Engineer: The target is an HTH LysR-type domain-containing protein from Actinomycetes: MDVTLLSAFVRVSEIGSISEAAPVLGYSQPGLSQRIQSLERRLGCRLFERGPQGVQLTDTGAAVLPYARILLTVADELAATARRPVG

The starting binder is a nanobody, numbered sequentially along its chain: QVQLVESGGGLVQAGGSLRLSCAASGLTSDTLYVGWFRQAPGKEREFVAAIFRVGITTYADSVKGRFTISRDNSKNTQYLQMNSLKPEDTAVYYCAAFQRDRSRPGGATLYWGQGTQVTVSS

In silico complex, binder last:
Amino acid sequence: MDVTLLSAFVRVSEIGSISEAAPVLGYSQPGLSQRIQSLERRLGCRLFERGPQGVQLTDTGAAVLPYARILLTVADELAATARRPVG
Amino acid sequence: QVQLVESGGGLVQAGGSLRLSCAASGLTSDTLYVGWFRQAPGKEREFVAAIFRVGITTYADSVKGRFTISRDNSKNTQYLQMNSLKPEDTAVYYCAAFQRDRSRPGGATLYWGQGTQVTVSS
């Protein structure tokens, strides 16, 4: 599980639009769409569906989103700890 | 049957505070987490905060440092303390509970409340 895929998932969920999220994340729209699809294949589920204003979380997407956020937080803390170890 | 009822919403001025409550019935020891999502006018529903059975919490970046989720297991109630409110926090807030379904192996269900309106005026 690549943490960059989880980050893309979280940001798309916050913005509600792949086309709007792509430039914010520094991806092309097809590149961001491919990242979301790759995560969905790895998890074996759909995380987003078409919504009235763009994309919205499926029930499964909403259910797993808090787990994705925890994983990202721990990954950030791991990296920060490695840069400033205590003795 | 799991039922979630939100309360504590209302109108508040920017910089103010509100405390949302979510009273739950039908929850079991198999609840994996409880949390909050919100939906602002013209936007899709977005995650706000969650607290897991083991006590780990997570927050959307837009609310970190301002909102605090907690729970009282003796009352089957979770709370969202919202401080330093901004007009951008205006939304319908939904309580959610993610519960393991004992009748289906590996199954779990995400339950939703009806929502409570929070309006932050400038």
């Amino acid at each position: 599980m690549d943490v960059t895929l989880l980050s893309a998932f979280v940001r798309v969920s916050e913005i509600g639009s792949i086309s709007e999220a792509a430039p914010v994340l520094g991806y092309s729209q097809p590149g961001l769409s491919q990242r979301i699809q790759s995560l969905e294949r790895r998890l074996g589920c759909r995380l987003f569906e078409r919504g009235p204003q763009g994309v919205q979380l499926t029930d499964t997407g909403a259910a797993v989103l808090p787990y994705a956020r925890i994983l990202l937080t721990v990954a950030d803390e791991l990296a920060a700890t490695a840069r400033r170890p205590v003795g | 049957q799991v039922q979630l009822v939100e309360s504590g919403g209302g109108l508040v001025q920017a910089g103010g505070s509100l405390r949302l409550s979510c009273a739950a019935s039908g929850l079991t020891s198999d609840t994996l987490y409880v949390g909050w999502f919100r939906q602002a006018p013209g936007k899709e529903r977005e995650f706000v905060a969650a607290i897991f059975r083991v006590g780990i919490t997570t927050y959307a970046d837009s609310v970190k440092g301002r909102f605090t989720i907690s729970r009282d297991n003796s009352k089957n109630t979770q709370y969202l303390q919202m401080n330093s409110l901004k007009p951008e926090d205006t939304a319908v807030y939904y309580c959610a509970a993610f519960q393991r379904d004992r009748s289906r192996p590996g199954g779990a269900t995400l339950y939703w409340g009806q929502g409570t309106q929070v309006t932050v005026s400038s």

Where do they meet?

Analyst: Mainly along a target helix bearing Ala62, Ala63, Pro66, Tyr67, Arg69 and Ile70. The nanobody covers it with its three CDR loops and several framework residues. The structures and binding effects are all computed, not measured, and could be mistaken.

Engineer: In the binder's CDR1, Tyr33 hydrogen-bonds to the backbone of target Ala62 and Ala63 and lies against Ala63, Pro66 and Tyr67. In CDR2, Ile56 touches target Ile70. What is your best estimate of how Y33L/I56W affects binding?

Analyst: It weakens it greatly, by this estimate, and no reliable pose emerges. Leucine lacks tyrosine's ring and hydroxyl, while tryptophan may crowd target Ile70. Either could be responsible.

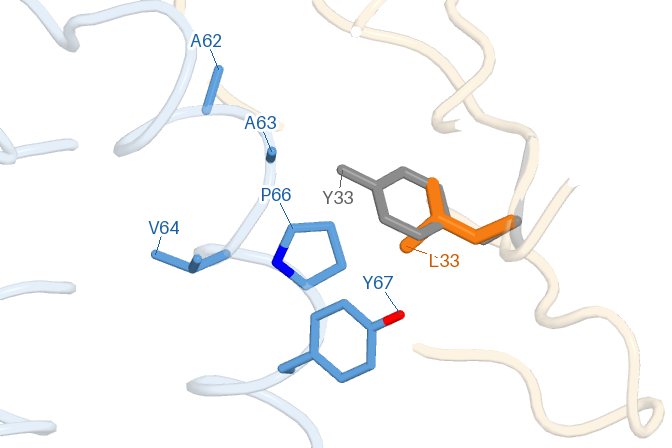
Y33L overlaid on the earlier pose near target Ala62, Ala63, Pro66 and Tyr67, with the old side chain gray, the new one orange and target residues blue. Throughout, dashed lines are the polar contacts of just the one model drawn; the description keeps to bonds found in a majority of the models.

Engineer: Binder Leu32 grazes target Tyr67, Ile56 meets target Ile70, and Ala108 in CDR3 has no steady contact. How would you characterise the impact of L32M/I56L/A108S on the bound state?

Analyst: It is predicted to be stabilised, making this the best design so far. The contacts are essentially unchanged, so they don't explain the gain.

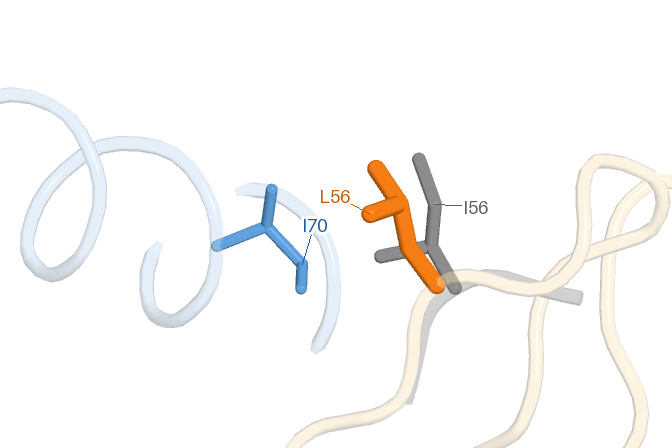
I56L beside target Ile70.

Engineer: Binder Phe52 in CDR2 covers target Pro66, Tyr67 and Ile70, and Phe98 in CDR3 covers target Ala63 and Tyr67. Is F52Q/F98L likely to strengthen binding?

Analyst: No, it probably weakens it severely. The model finds no convincing pose. Two rings around target Tyr67 go at once, and a polar glutamine and a smaller leucine may cover this nonpolar patch poorly.

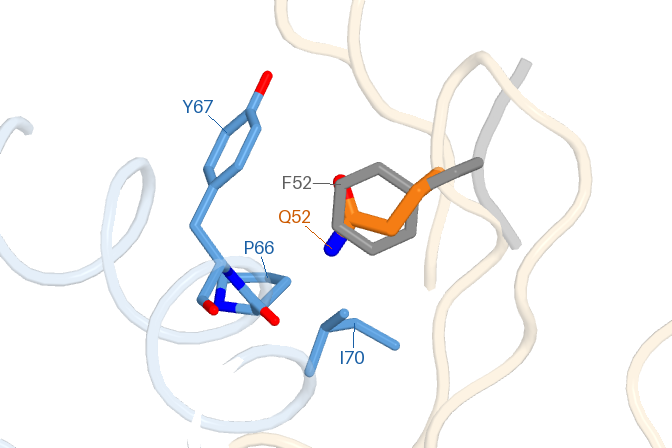
F52Q overlaid on the earlier pose near target Pro66, Tyr67 and Ile70.

Engineer: Binder Ala50 in CDR2 touches target Pro66, and Leu110 in CDR3 rests on target Ala62 and Ala63. Would you estimate that A50G/L110F strengthens, weakens or preserves binding?

Analyst: Weakens it sharply, by this estimate, leaving the pose uncertain. Glycine removes the methyl against target Pro66, and phenylalanine may be too bulky beside the alanines.

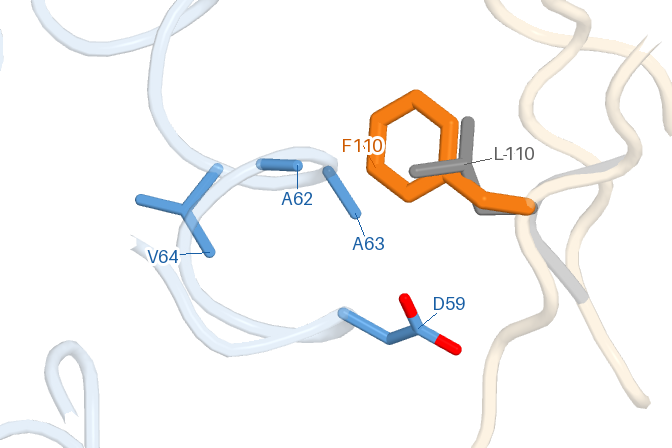
L110F overlaid on the earlier pose near target Asp59, Ala62 and Ala63.

Engineer: Binder Tyr33 still lies over target Ala63, Pro66 and Tyr67 with its two hydrogen bonds, and Thr58 in CDR2 touches target Pro66, Arg69 and Ile70. What does Y33W/T58E do to the bound state?

Analyst: The prediction is a more stable complex, so this becomes the best design so far. Trp33 keeps the packing and the bond to target Ala63. Glu58 leaves target Pro66 but hydrogen-bonds to Thr73. Binder Leu110 now reaches target Asp59, and framework Trp112 hydrogen-bonds to it. The broader ring may cover the helix better, though the new bonds could also contribute.

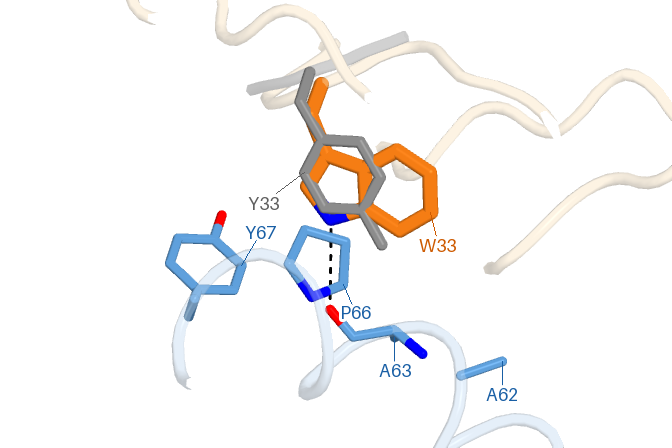
Y33W with target Ala62, Ala63, Pro66 and Tyr67.

Engineer: Binder Glu58 has that bond and touches target Arg69 and Ile70, while Phe98 covers target Ala63 and Tyr67. Is E58V/F98M likely to help binding?

Analyst: No, it probably weakens it. Val58 gains target Pro66 but cannot bond to Thr73. Met98 keeps the same partners, perhaps fitting them less well than a flat ring. Binder Lys64 moves away from the like charge of target Arg69, but any relief seems insufficient.

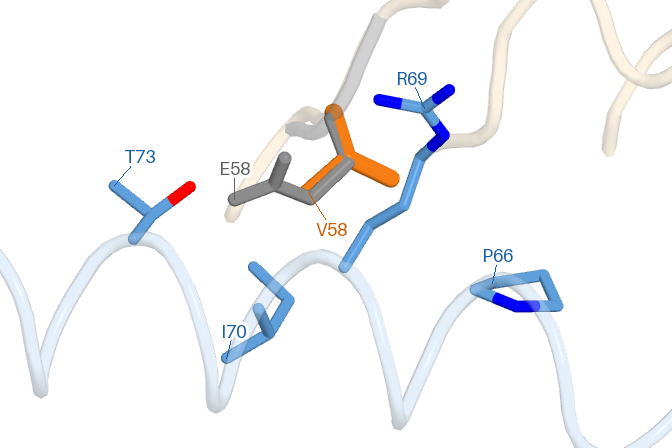
E58V with target Pro66, Arg69, Ile70 and Thr73.

Engineer: Binder Tyr59 in CDR2 hydrogen-bonds through its backbone to target Arg69. Phe98 meets target Ala63 and Tyr67, and Leu110 meets target Asp59, Ala62 and Ala63. What is your estimate for Y59N/F98M/L110G?

Analyst: Much weaker predicted binding, with no dependable pose. Met98 allowed a pose in the previous variant, so I suspect the loss of Leu110's side chain, or a disturbed backbone at binder position 59.

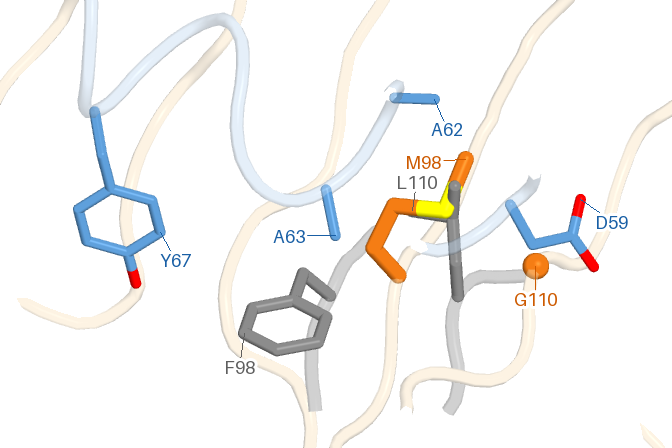
F98M/L110G with target Asp59, Ala62, Ala63 and Tyr67.

Engineer: Binder Leu56 touches target Ile70, Glu58 reaches target Arg69, Ile70 and Thr73, and Phe98 covers target Ala63 and Tyr67. How does L56I/E58D/F98N affect the bound state?

Analyst: It is destabilised in the prediction. Asp58 loses target Thr73 and forms a salt bridge with Arg69, but binder Asp61 loses its own bridge to that arginine. Ile56 and Asn98 only brush their partners, and binder Glu44 leaves target Val55. The result is plausibly thinner packing with no extra salt bridge.

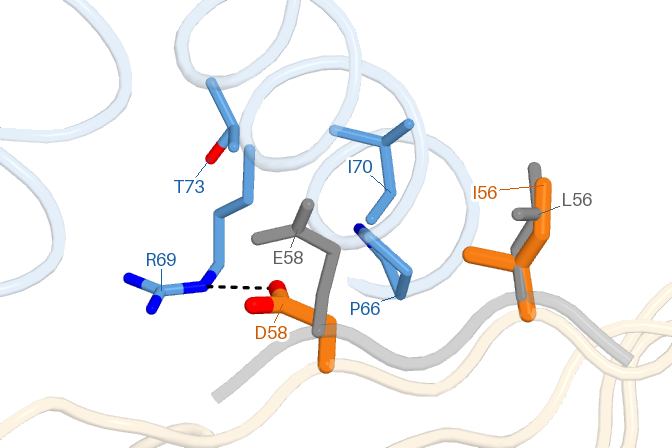
L56I/E58D with target Pro66, Arg69, Ile70 and Thr73.

Engineer: Binder Phe52, Phe98 and Leu110 together cover the target helix from Asp59 to Ile70. Is F52G/F98H/L110A likely to strengthen binding?

Analyst: No, it is probably far weaker, and the model cannot place the binder with confidence. Two hydrophobic side chains shrink and a third turns more polar, presumably exposing much of the helix.

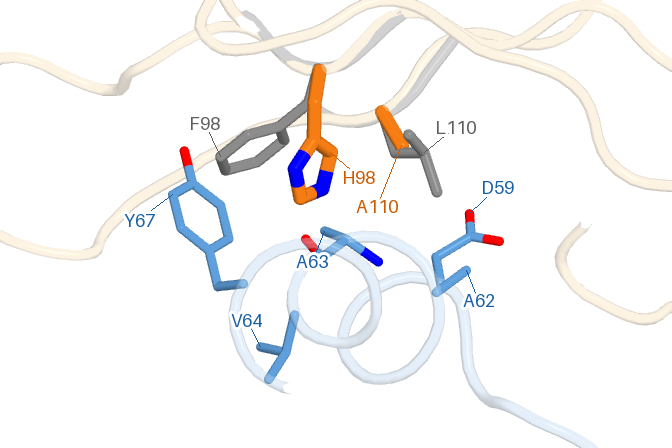
F98H/L110A overlaid on the earlier pose near target Asp59, Ala62, Ala63 and Tyr67.

Engineer: Binder Phe52 spans target Pro66, Tyr67 and Ile70, Glu58 bonds to target Thr73, and Arg100 in CDR3 grazes target Tyr67. How would you estimate binding changes with F52W/E58T/R100K?

Analyst: It weakens greatly, by this estimate. Trp52 loses target Ile70, Thr58 touches only Ile70, and Lys100 has no steady contact. Binder Lys64 again leaves target Arg69. Since threonine served at 58 in earlier designs, the larger ring at 52 is my main suspect.

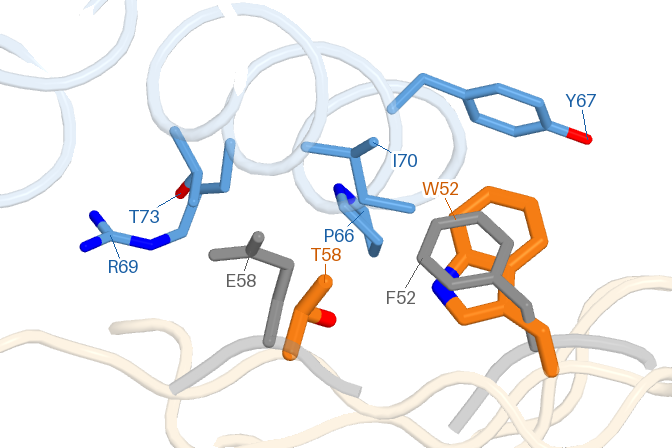
F52W/E58T with target Pro66, Tyr67, Arg69, Ile70 and Thr73.

Engineer: Binder Ala50 and Phe52 both rest on target Pro66, with Phe52 extending to Tyr67 and Ile70. What is the impact of A50V/F52G on the bound state?

Analyst: The model has it strongly destabilised, without a settled pose. Valine's two extra carbons are unlikely to replace a whole ring, and may themselves crowd the proline.

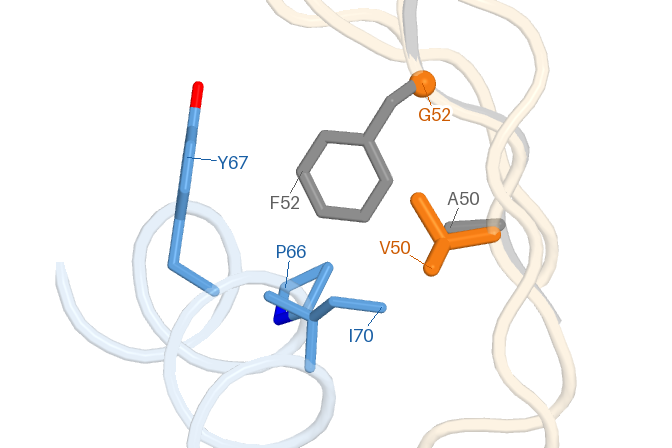
A50V/F52G overlaid on the earlier pose near target Pro66, Tyr67 and Ile70.

Engineer: Binder Phe52 and Phe98 share target Tyr67, and Tyr59's backbone bonds to target Arg69. Is F52V/Y59W/F98L likely to improve binding?

Analyst: No, a large loss is likely, and no trustworthy pose appears. Valine and leucine are hydrophobic too, so ring size and shape may matter, though Trp59 could also be disruptive.

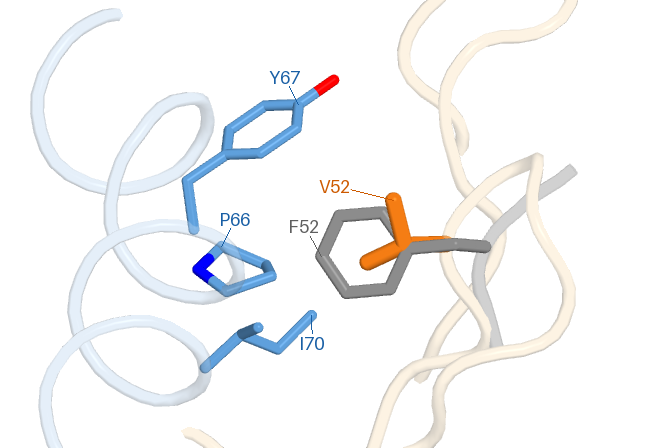
F52V with target Pro66, Tyr67 and Ile70.

Engineer: Binder Phe52 and Glu58 both touch target Ile70, Glu58 also bonds to target Thr73, and Arg100 skims target Tyr67. What is your best estimate for F52V/E58Y/R100K?

Analyst: Far weaker binding is expected, again with an unresolved pose. Phe98 is intact here, which points toward the missing ring at 52, although bulky Tyr58 and the switch to Lys100 cannot be excluded.

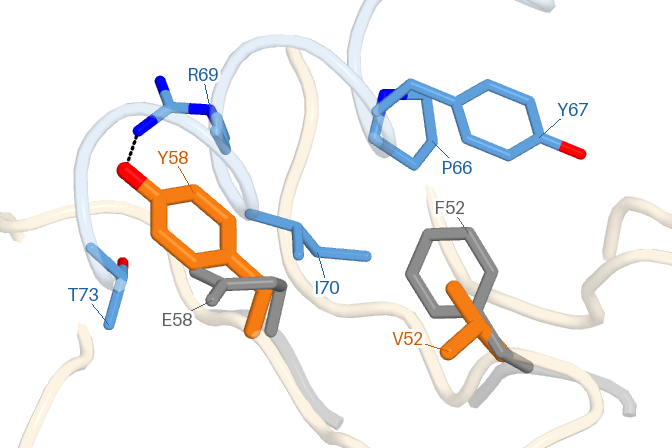
F52V/E58Y with target Pro66, Tyr67, Arg69, Ile70 and Thr73.

Engineer: Binder Trp33 bonds to target Ala63 and covers Pro66 and Tyr67, Leu56 touches target Ile70, and Glu58 bonds to target Thr73. How does the bound state respond to W33Y/L56I/E58T?

Analyst: It is predicted to be destabilised. Tyr33 and Ile56 keep the same partners, and Thr58 trades target Thr73 for Pro66. Binder Leu110 and Trp112 both lose target Asp59, which may account for part of the decline.

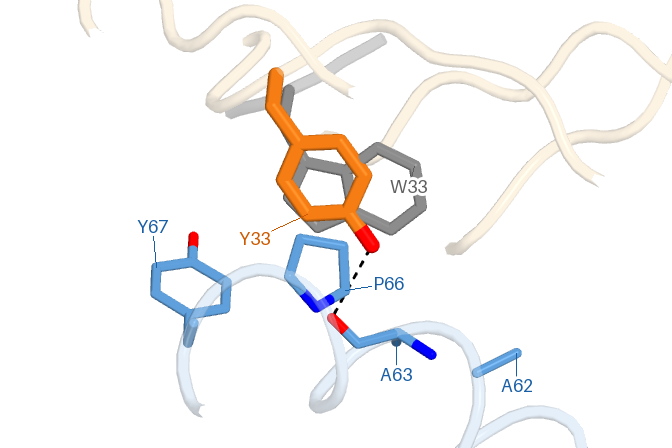
W33Y with target Ala62, Ala63, Pro66 and Tyr67.

Engineer: Binder Val54 in CDR2 has no steady contact, Leu56 meets target Ile70, and Glu58 meets target Arg69, Ile70 and Thr73. Is V54S/L56I/E58T likely to strengthen binding?

Analyst: Yes, likely, and it is now the best design so far. Ile56 stays on target Ile70, and Thr58 again trades Thr73 for Pro66, so that hydrogen bond appears dispensable. Ser54 makes no steady contact. The previous variant shares the mutations at 56 and 58, so the difference between them comes from keeping Trp33, adding Ser54, or both.

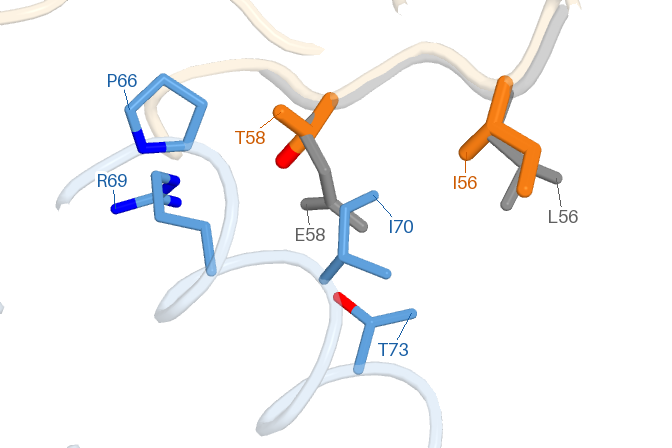
L56I/E58T with target Pro66, Arg69, Ile70 and Thr73.

Engineer: Binder Trp33 holds target Ala63, Pro66 and Tyr67, while Ser54 and CDR3's Asp101 have no steady partners. Would you estimate that W33Y/S54T/D101V strengthens, weakens or preserves binding?

Analyst: Weakens, by this estimate. Tyr33 adds a bond to the backbone of target Ala62, but binder Thr58 loses target Arg69. Thr54 and Val101 stay out of contact. Both returns to tyrosine fare worse, suggesting that tryptophan's broader surface matters more than an extra hydrogen bond.

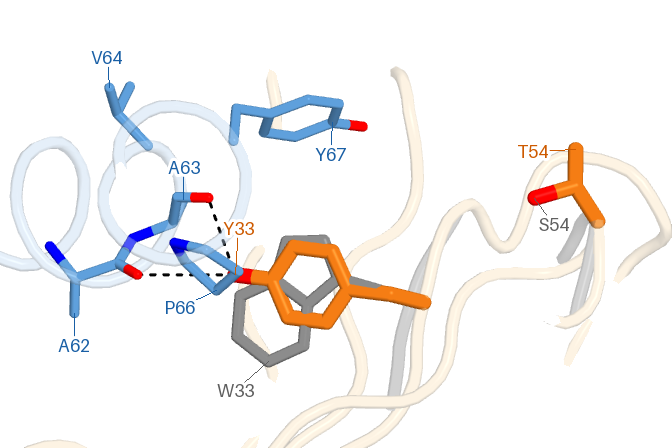
W33Y/S54T with target Ala62, Ala63, Pro66 and Tyr67.

Engineer: Binder Trp33 covers that same patch, and Ile56 touches target Ile70. How would you characterise the bound state with W33T/I56V?

Analyst: Heavily destabilised in the model, with no credible pose. Both side chains shrink, and threonine is probably too short to span target Ala63, Pro66 and Tyr67.

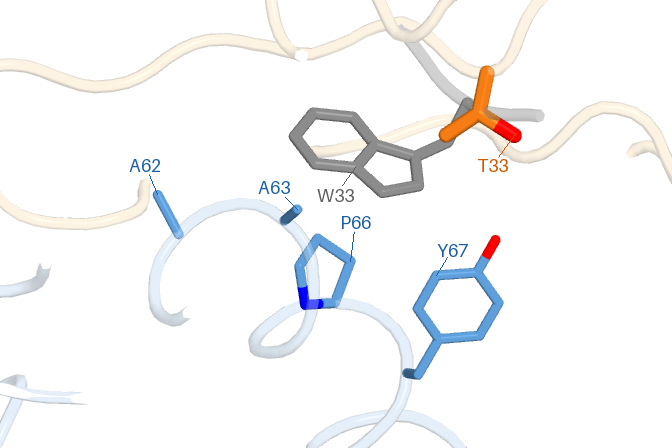
W33T overlaid on the earlier pose near target Ala62, Ala63, Pro66 and Tyr67.

Engineer: Which design comes out best overall?

Analyst: The V54S/L56I/E58T variant, which differs from the start by L32M/Y33W/V54S/A108S. Its predicted binding is far better than the start's, and its interface is modelled with confidence. Its sequence is: QVQLVESGGGLVQAGGSLRLSCAASGLTSDTMWVGWFRQAPGKEREFVAAIFRSGITTYADSVKGRFTISRDNSKNTQYLQMNSLKPEDTAVYYCAAFQRDRSRPGGSTLYWGQGTQVTVSS

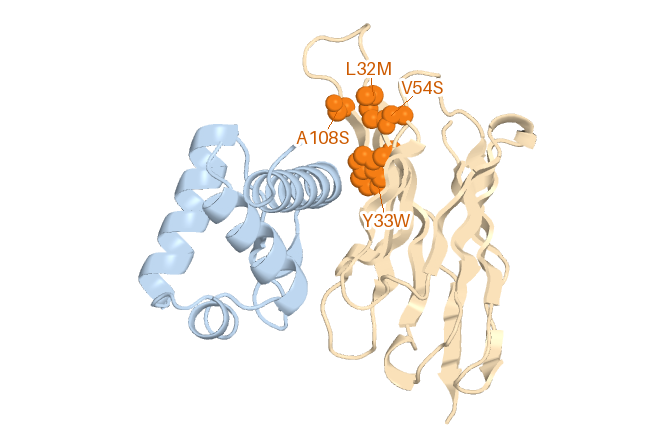
The whole final complex, with the target pale blue, the binder pale orange and side chains that differ from the start as orange spheres.

Engineer: What does this target want from a binder?

Analyst: The predictions favor aromatic cover over target Ala63, Pro66, Tyr67 and Ile70: tryptophan at binder position 33 and phenylalanine at 52 and 98. They favor keeping small Ala50 against target Pro66 and Leu110 beside target Asp59 and Ala62. Binder position 56 takes isoleucine or leucine, and 58 takes threonine or glutamate.

Around that core, the best design retains framework Phe37, Glu44, Phe47 and Trp112, along with Tyr59's backbone bond and Asp61's salt bridge to target Arg69. Mutations always come in groups here, so each preference is an inference. The predictions argue against a small or non-aromatic residue at 33, replacing either phenylalanine at 52 or 98, shrinking or enlarging 50 and 110, and giving up packing for an added polar contact.